# A nanobody against a Deinococcus DUF309 protein

Target, a DUF309 domain-containing protein from Deinococcus: MQERLKKGILLFNARQYWEAHEAWEELWMQATGDDRKALSVLILFAAAMHKRWVHGSLTHRNFHKAQRHLNEIPCLFEGINLCSLKETVWQALSDPEVTPEIPLD

Starting nanobody, numbered sequentially along the chain: QVQLVESGGGLVQAGGSLRLSCAASGSISSISLIGWYRQAPGKQRELVATISGDGSPLYADSVKGRFTISRDNAKNTVYLQMNSLKPEDTAVYYCRHQEVVGGRYYSYWGQGTQVTVSS

In silico complex, binder last:
């Protein structure tokens, strides 16, 4: 697993969504094809969580963008099940008692 | 204090349709997120659909294409149109209203309405 990808996962799981977004964005700038779309999904999930819980936004805009990218790629990216993460993020955007977690081995 | 009342449930044959309503008393026309959950006997409550204040909907994969969530802000009411109903849709359906007011998060649940789909 790429070092910056793992850093973003640790930040995301620690609820540091802005920082996770930044860590993944640098990988995204160098990525192409399906990898770029998969990183866009992660970045947009972090942005959605940040907007919801830091800025009080109740919109679905970033989640919809992530879903569109995810519809074009396989669920599995670098050992991460993005489709399972999507479901957990939707629950977390709908319930402050739910915290999404990206499993690490 | 906001109260939510679900209605429109009932008994229907497989393949049929129902329209659920979630009416709110009080002031819920601000920025809000409204959702439908359901709970079948012996199962955990699950999220079915949500709709944001701008009308943007999200759906569980199990109902996508069959259910439509909508809102009428003038009536403080959210609807769930359920088409092509299956026995697996049998559950008590709950409305949940969520909002942020003055930086504080608030959540309200309705009492539920029974939907029974016979084969």
């Amino acid at each position: 697993m790429q070092e910056r990808l793992k850093k973003g996962i640790l930040l995301f799981n620690a609820r540091q969504y802005w920082e996770a977004h930044e860590a993944w964005e640098e990988l995204w700038m160098q990525a192409t094809g399906d990898d770029r779309k998969a990183l866009s999904v992660l970045i947009l999930f972090a942005a959605a969580m940040h907007k919801r819980w830091v800025h009080g936004s109740l919109t679905h805009r970033n989640f919809h963008k992530a879903q569109r990218h995810l519809n074009e790629i396989p669920c599995l990216f670098e050992g991460i099940n993005l489709c399972s993460l999507k479901e957990t993020v939707w629950q977390a955007l709908s319930d402050p008692e739910v915290t999404p977690e990206i499993p690490l081995d | 204090q906001v109260q939510l009342v679900e209605s429109g449930g009932g008994l229907v044959q497989a393949g049929g349709s129902l329209r659920l309503s979630c009416a709110a008393s009080g002031s819920i026309s601000s920025i809000s997120l409204i959702g439908w959950y359901r709970q079948a006997p012996g199962k955990q409550r699950e999220l079915v659909a949500t709709i944001s204040g701008d009308g943007s909907p999200l759906y569980a994969d199990s109902v996508k294409g069959r259910f439509t969530i909508s809102r009428d802000n003038a009536k403080n009411t959210v609807y769930l149109q359920m088409n092509s109903l299956k026995p697996e849709d049998t559950a008590v359906y709950y409305c949940r209203h969520q909002e942020v007011v003055g930086g504080r998060y608030y959540s309200y649940w309705g009492q539920g309405t029974q939907v029974t789909v016979s084969s």

All structures here are predicted, and the effect of each substitution is inferred by computation rather than measured.

## CDR1 and its neighbors

The first mutant has leucine in place of Ser32, which grazes target Leu58, and tyrosine in place of Gln98, which rests on target Ser94 and hydrogen-bonds to its backbone. It ranks far worse than its parent, the starting design. No reliable pose emerges, and the two substitutions cannot be judged separately.

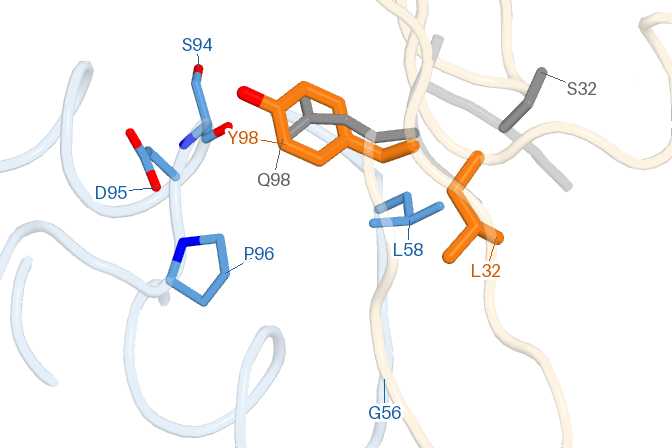
Leu32 and Tyr98 overlaid on the parent's pose near target Leu58 and Ser94, with old side chains gray, new ones orange and target residues blue. The close-ups each come from a single predicted structure, whose polar contacts are dashed; the text goes by what most predictions agree on, which may be fewer bonds.

Next comes glutamine in place of Pro57, a CDR2 residue whose backbone hydrogen-bonds to target His64. The calculation strongly disfavors it and yields no trustworthy complex. Proline restricts backbone rotation, so it may hold the loop in a shape that suits this histidine.

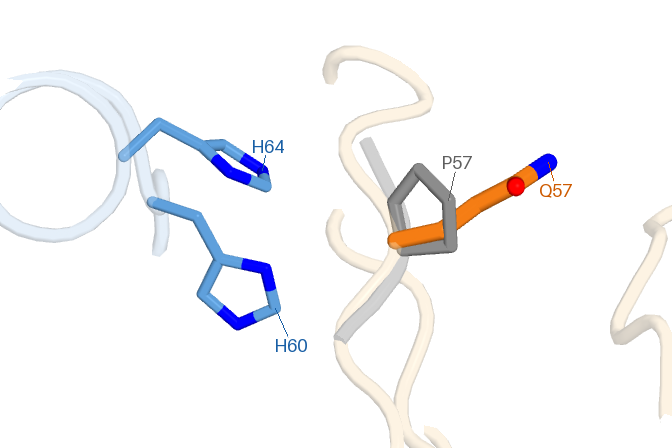
Gln57 overlaid on the parent's pose beside target His60 and His64.

Another mutant carries lysine in place of Leu33, which lies against target Leu58, and aspartate in place of Tyr59, which brushes target Trp90. Binding is predicted to weaken greatly, and the pose becomes uncertain. Both substitutions put charge near hydrophobic side chains, and either could be responsible.

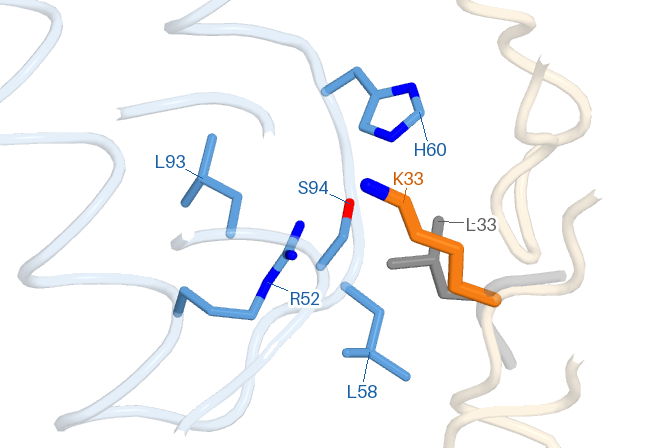
Lys33 overlaid on the parent's pose among target Arg52, Leu58 and His60.

Serine in place of Leu33 changes the same contact with target Leu58 on its own. This mutant ranks far worse, with no dependable pose. Serine is uncharged, so losing leucine's nonpolar bulk appears to be enough to upset the interface.

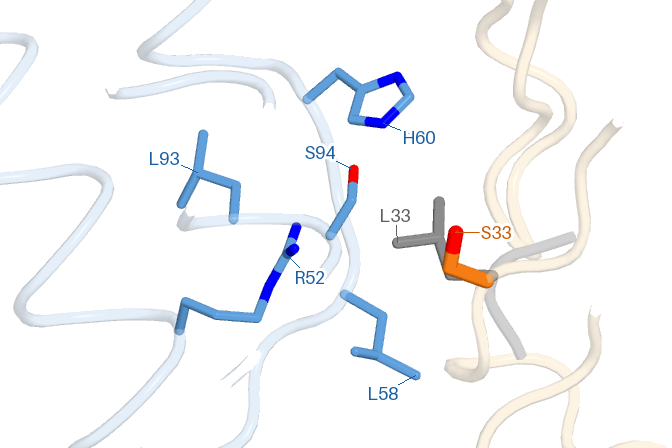
Ser33 overlaid on the parent's pose near target Leu58, His60 and Leu93.

## CDR3 and the surface around target Pro96

One mutant pairs glycine in place of Ser56, which hydrogen-bonds to target His60 and His64, with tryptophan in place of Tyr105, which leans on target Trp53. It ranks better and becomes the parent. Gly56 reaches both histidines through its backbone, while Trp105 spreads across target Arg52, Leu58 and Pro96. The binder's Ser52 and Asp54 also gain hydrogen bonds, to the backbone of target Leu58 and to target Thr59, though its Val100 leaves target Leu58. A more pliable CDR2 or a broader ring could each explain the gain.

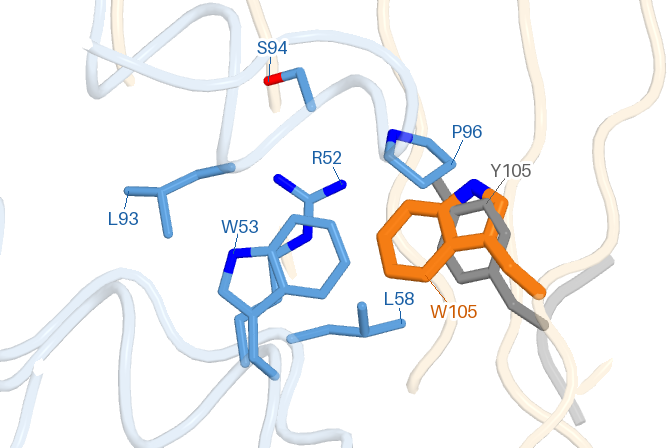
Trp105 in place of tyrosine, with target Arg52, Trp53, Leu58 and Pro96.

With serine in place of Trp105, the side chain covering target Arg52, Leu58 and Pro96 changes alone. The calculation disfavors this mutant. Serine makes only a glancing contact with Arg52, and the return of the binder's Val100 to target Leu58 does not make up the loss. The patch probably needs a large nonpolar face.

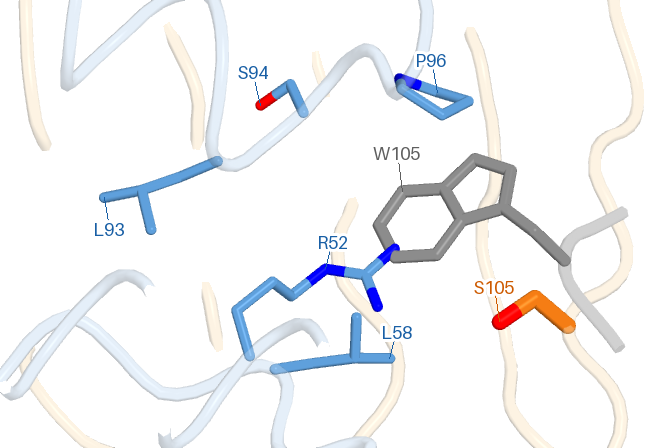
Ser105 in place of tryptophan, near target Arg52, Leu58 and Pro96.

The next mutant has leucine in place of Gln98, whose contact in this parent is a hydrogen bond to the backbone of target Ser94. It is predicted to strengthen binding and is carried forward. Leu98 settles against target Pro96, and the binder's Arg96 now lies along target Asp95. Nonpolar contact with the proline ring seems to be worth more than the hydrogen bond.

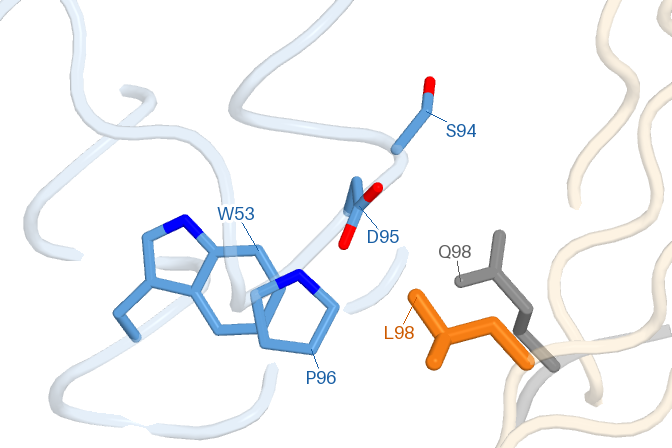
Leu98 in place of glutamine, beside target Ser94, Asp95 and Pro96.

## CDR2 and the contacts on either side

Here lysine stands in place of Ser52, which touches target His60 and hydrogen-bonds to the backbone of target Leu58, and asparagine in place of Gly55, which skims the same histidine. The pair ranks far worse and has no credible pose. Both residues are larger than those they replace, so crowding is plausible at either position.

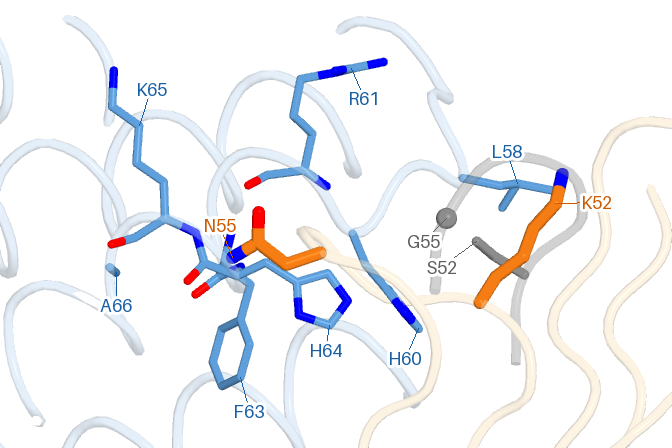
Lys52 and Asn55 overlaid on the parent's pose near target Leu58, His60 and His64.

Threonine in place of Ser52, at those same contacts, is combined with phenylalanine in place of Leu98, the partner of target Pro96. Predicted binding weakens. Thr52 keeps the contact with target His60 but loses the hydrogen bond. Phe98 spans target Ser94, Asp95 and Pro96, while the binder's Arg96 no longer packs against Asp95. Either residue may fit poorly, and wider contact evidently does not guarantee a better rank.

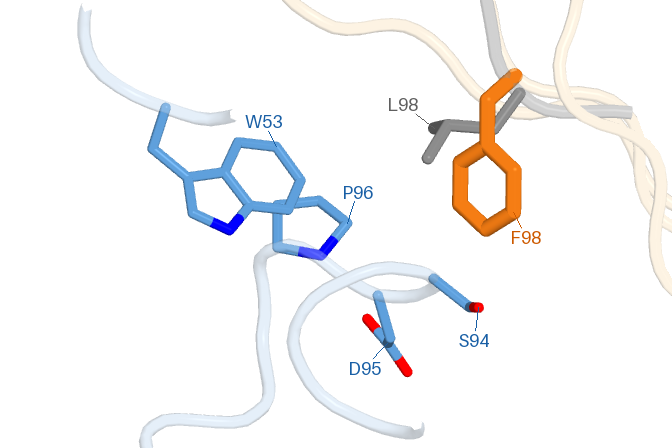
Phe98 in place of leucine, with target Ser94, Asp95 and Pro96.

Over in CDR1, a mutant has aspartate in place of Ile31, which only brushes target Leu58. Its rank is essentially unchanged, and the parent stays. Aspartate makes the same faint contact, probably because this position is exposed enough to accept a charge.

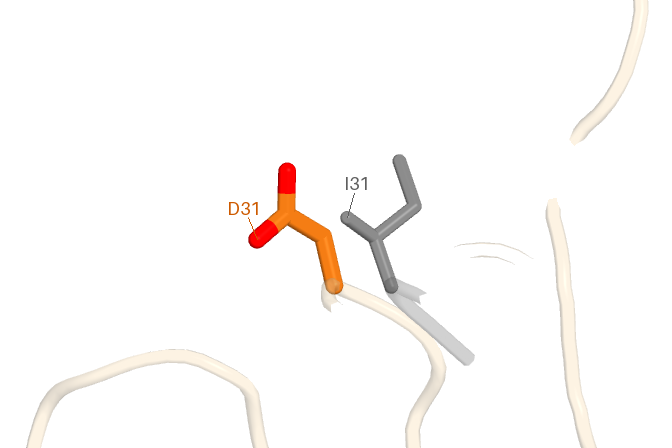
Asp31 in place of isoleucine, with no target residue close enough to be drawn.

Leucine in place of Tyr59 alters a marginal contact with target Trp90. The calculation is about neutral, so tyrosine is retained. Leu59 stays marginal, the binder's Tyr37 gains a hydrogen bond to the backbone of target Ser94, and its Ser52 loses the one to target Leu58. The ring at position 59 seems to contribute little.

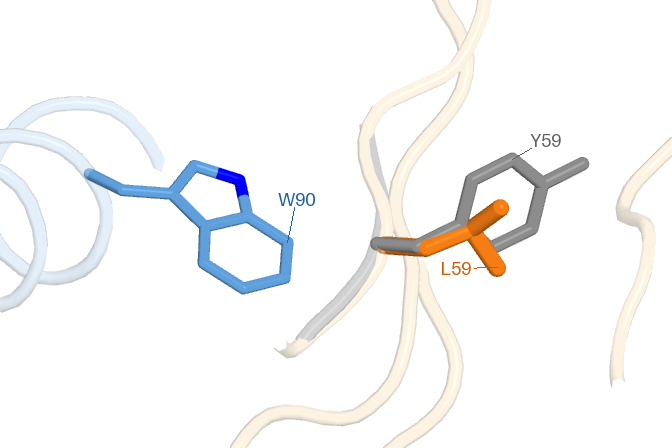
Leu59 in place of tyrosine, near target Trp90.

The following mutant has methionine in place of Asp54, which sits against target Thr59. It is strongly disfavored, and no convincing pose is found. A short polar side chain may suit the threonine or support the CDR2 turn in a way that methionine cannot.

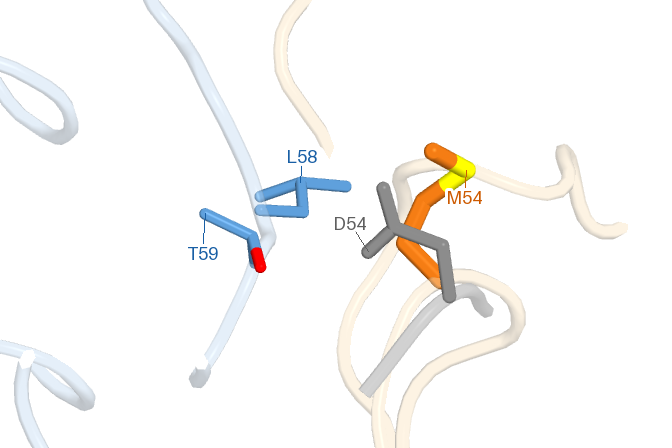
Met54 overlaid on the parent's pose beside target Leu58 and Thr59.

## Around target Leu58 and His60

Phenylalanine in place of Trp105 changes a ring that, in the current parent, covers target Arg52, Trp53, Gly56 and Leu58. This mutant ranks better and takes over as parent. Phe105 trades target Gly56 for Pro96, and the binder's Leu98 and Val100 both close onto target Leu58. Its Leu33 leaves target Ser94, and its Ser52 loses the hydrogen bond to the target backbone. Phenylalanine probably supplies the face that serine lacks while leaving its neighbors more room than tryptophan does.

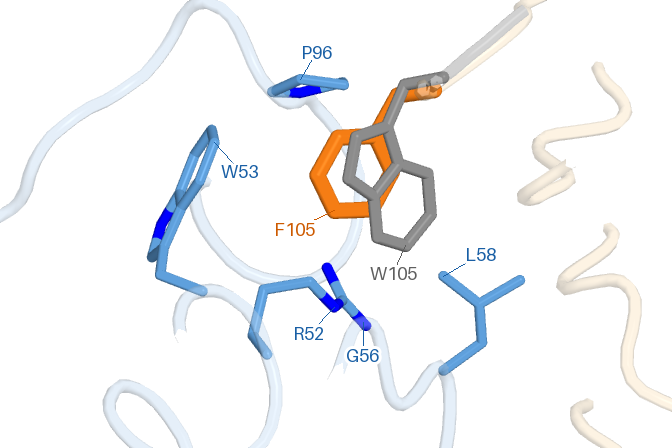
Phe105 in place of tryptophan, among target Arg52, Trp53, Leu58 and Pro96.

Serine in place of Leu33 returns in this new background, where the leucine touches both target Leu58 and His60. Binding is predicted to weaken sharply. Ser33 still meets target Leu58 but misses His60, and the binder's Phe105 slips off target Pro96, although its Ser52 regains the hydrogen bond. As before, serine appears too small to fill the space.

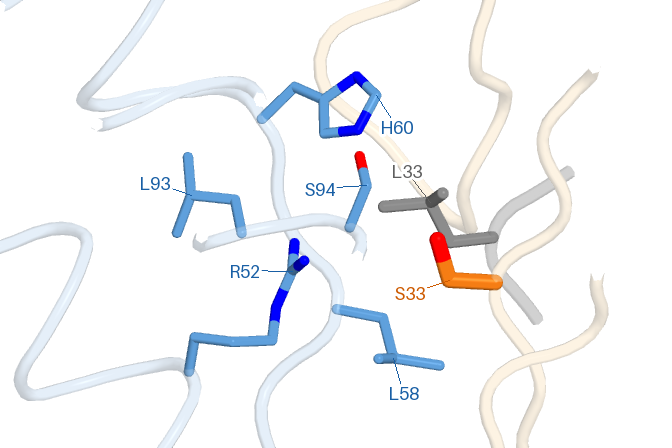
Ser33 in place of leucine, near target Leu58, His60 and Ser94.

Another pair puts glutamine in place of Ser52, next to target His60, and threonine in place of the binder's Leu58, which nestles among target His60, Phe63, His64 and Trp90. It ranks far worse. Gln52 hydrogen-bonds to target His60 and Thr58 to target Trp90, but Thr58 reaches neither Phe63 nor His64. The binder's Thr50 also loses target Trp90, and its Gly55 loses a backbone hydrogen bond to target His64. An underfilled aromatic pocket is a likely cause, though glutamine may share the blame.

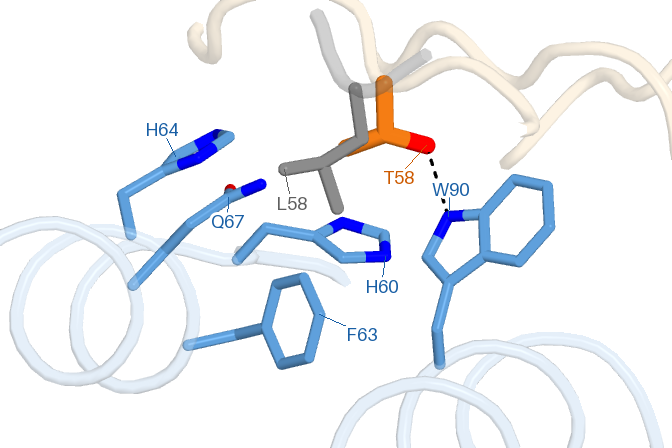
Thr58 in place of leucine, among target His60, Phe63, His64 and Trp90.

Arginine in place of Ile51 changes a residue that scarcely meets target His60. The calculation disfavors it. The direct contact stays faint, but the binder's Leu33 and Leu98 leave target Leu58, with Leu33 now touching target Ser94, and its Ser52 leaves target His60. The effect is probably indirect, with isoleucine helping to position the residues that do make contact.

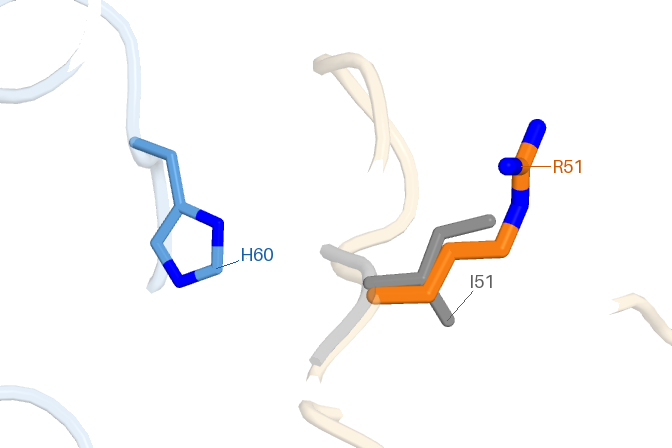
Arg51 in place of isoleucine, near target His60.

## What this target wants

The best design carries glycine in place of Ser56, leucine in place of Gln98 and phenylalanine in place of Tyr105. It ranks far better than the start, and its interface is predicted with confidence.

Final nanobody: QVQLVESGGGLVQAGGSLRLSCAASGSISSISLIGWYRQAPGKQRELVATISGDGGPLYADSVKGRFTISRDNAKNTVYLQMNSLKPEDTAVYYCRHLEVVGGRFYSYWGQGTQVTVSS

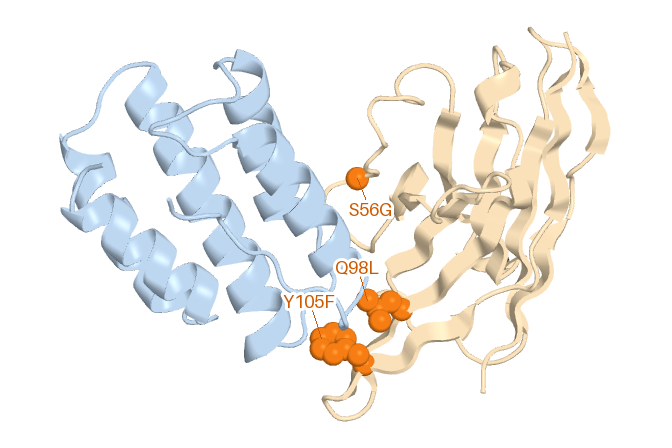
The whole final complex, with the target pale blue, the binder pale orange and the substituted side chains as orange spheres.

The predictions favor hydrophobic cover for target Leu58, supplied by the binder's Leu33, Leu98, Val100 and Phe105. Position 33 needs nonpolar bulk, and leucine outranks glutamine at 98. At 105, which also meets target Arg52, Trp53 and Pro96, phenylalanine outranks tryptophan, and tryptophan outranks serine.

Around target His60, Phe63, His64 and Trp90, the favored design keeps a leucine at binder position 58, with Thr50 hydrogen-bonding to His60 and Trp90. The backbone of the binder's Gly55, Gly56 and Pro57 bonds to the histidines, and its Asp54 lies against target Thr59. Framework Leu47 and Ala60 flank target Trp90, while the binder's Asp61 and Arg96 form salt bridges with target Lys86 and Asp95. These last four binder positions and Thr50 remain untested, as does Val100.

The calculation argues against serine at binder positions 33 or 105, and against replacing Ile51 with arginine, Asp54 with methionine or Pro57 with glutamine. Every mutant that enlarges Ser52 also ranks lower, though always with a second substitution present. Aspartate at 31 and leucine at 59 are tolerated without gain. Overall, the predictions favor well-fitted nonpolar contacts and a compact CDR2 over extra side-chain hydrogen bonds.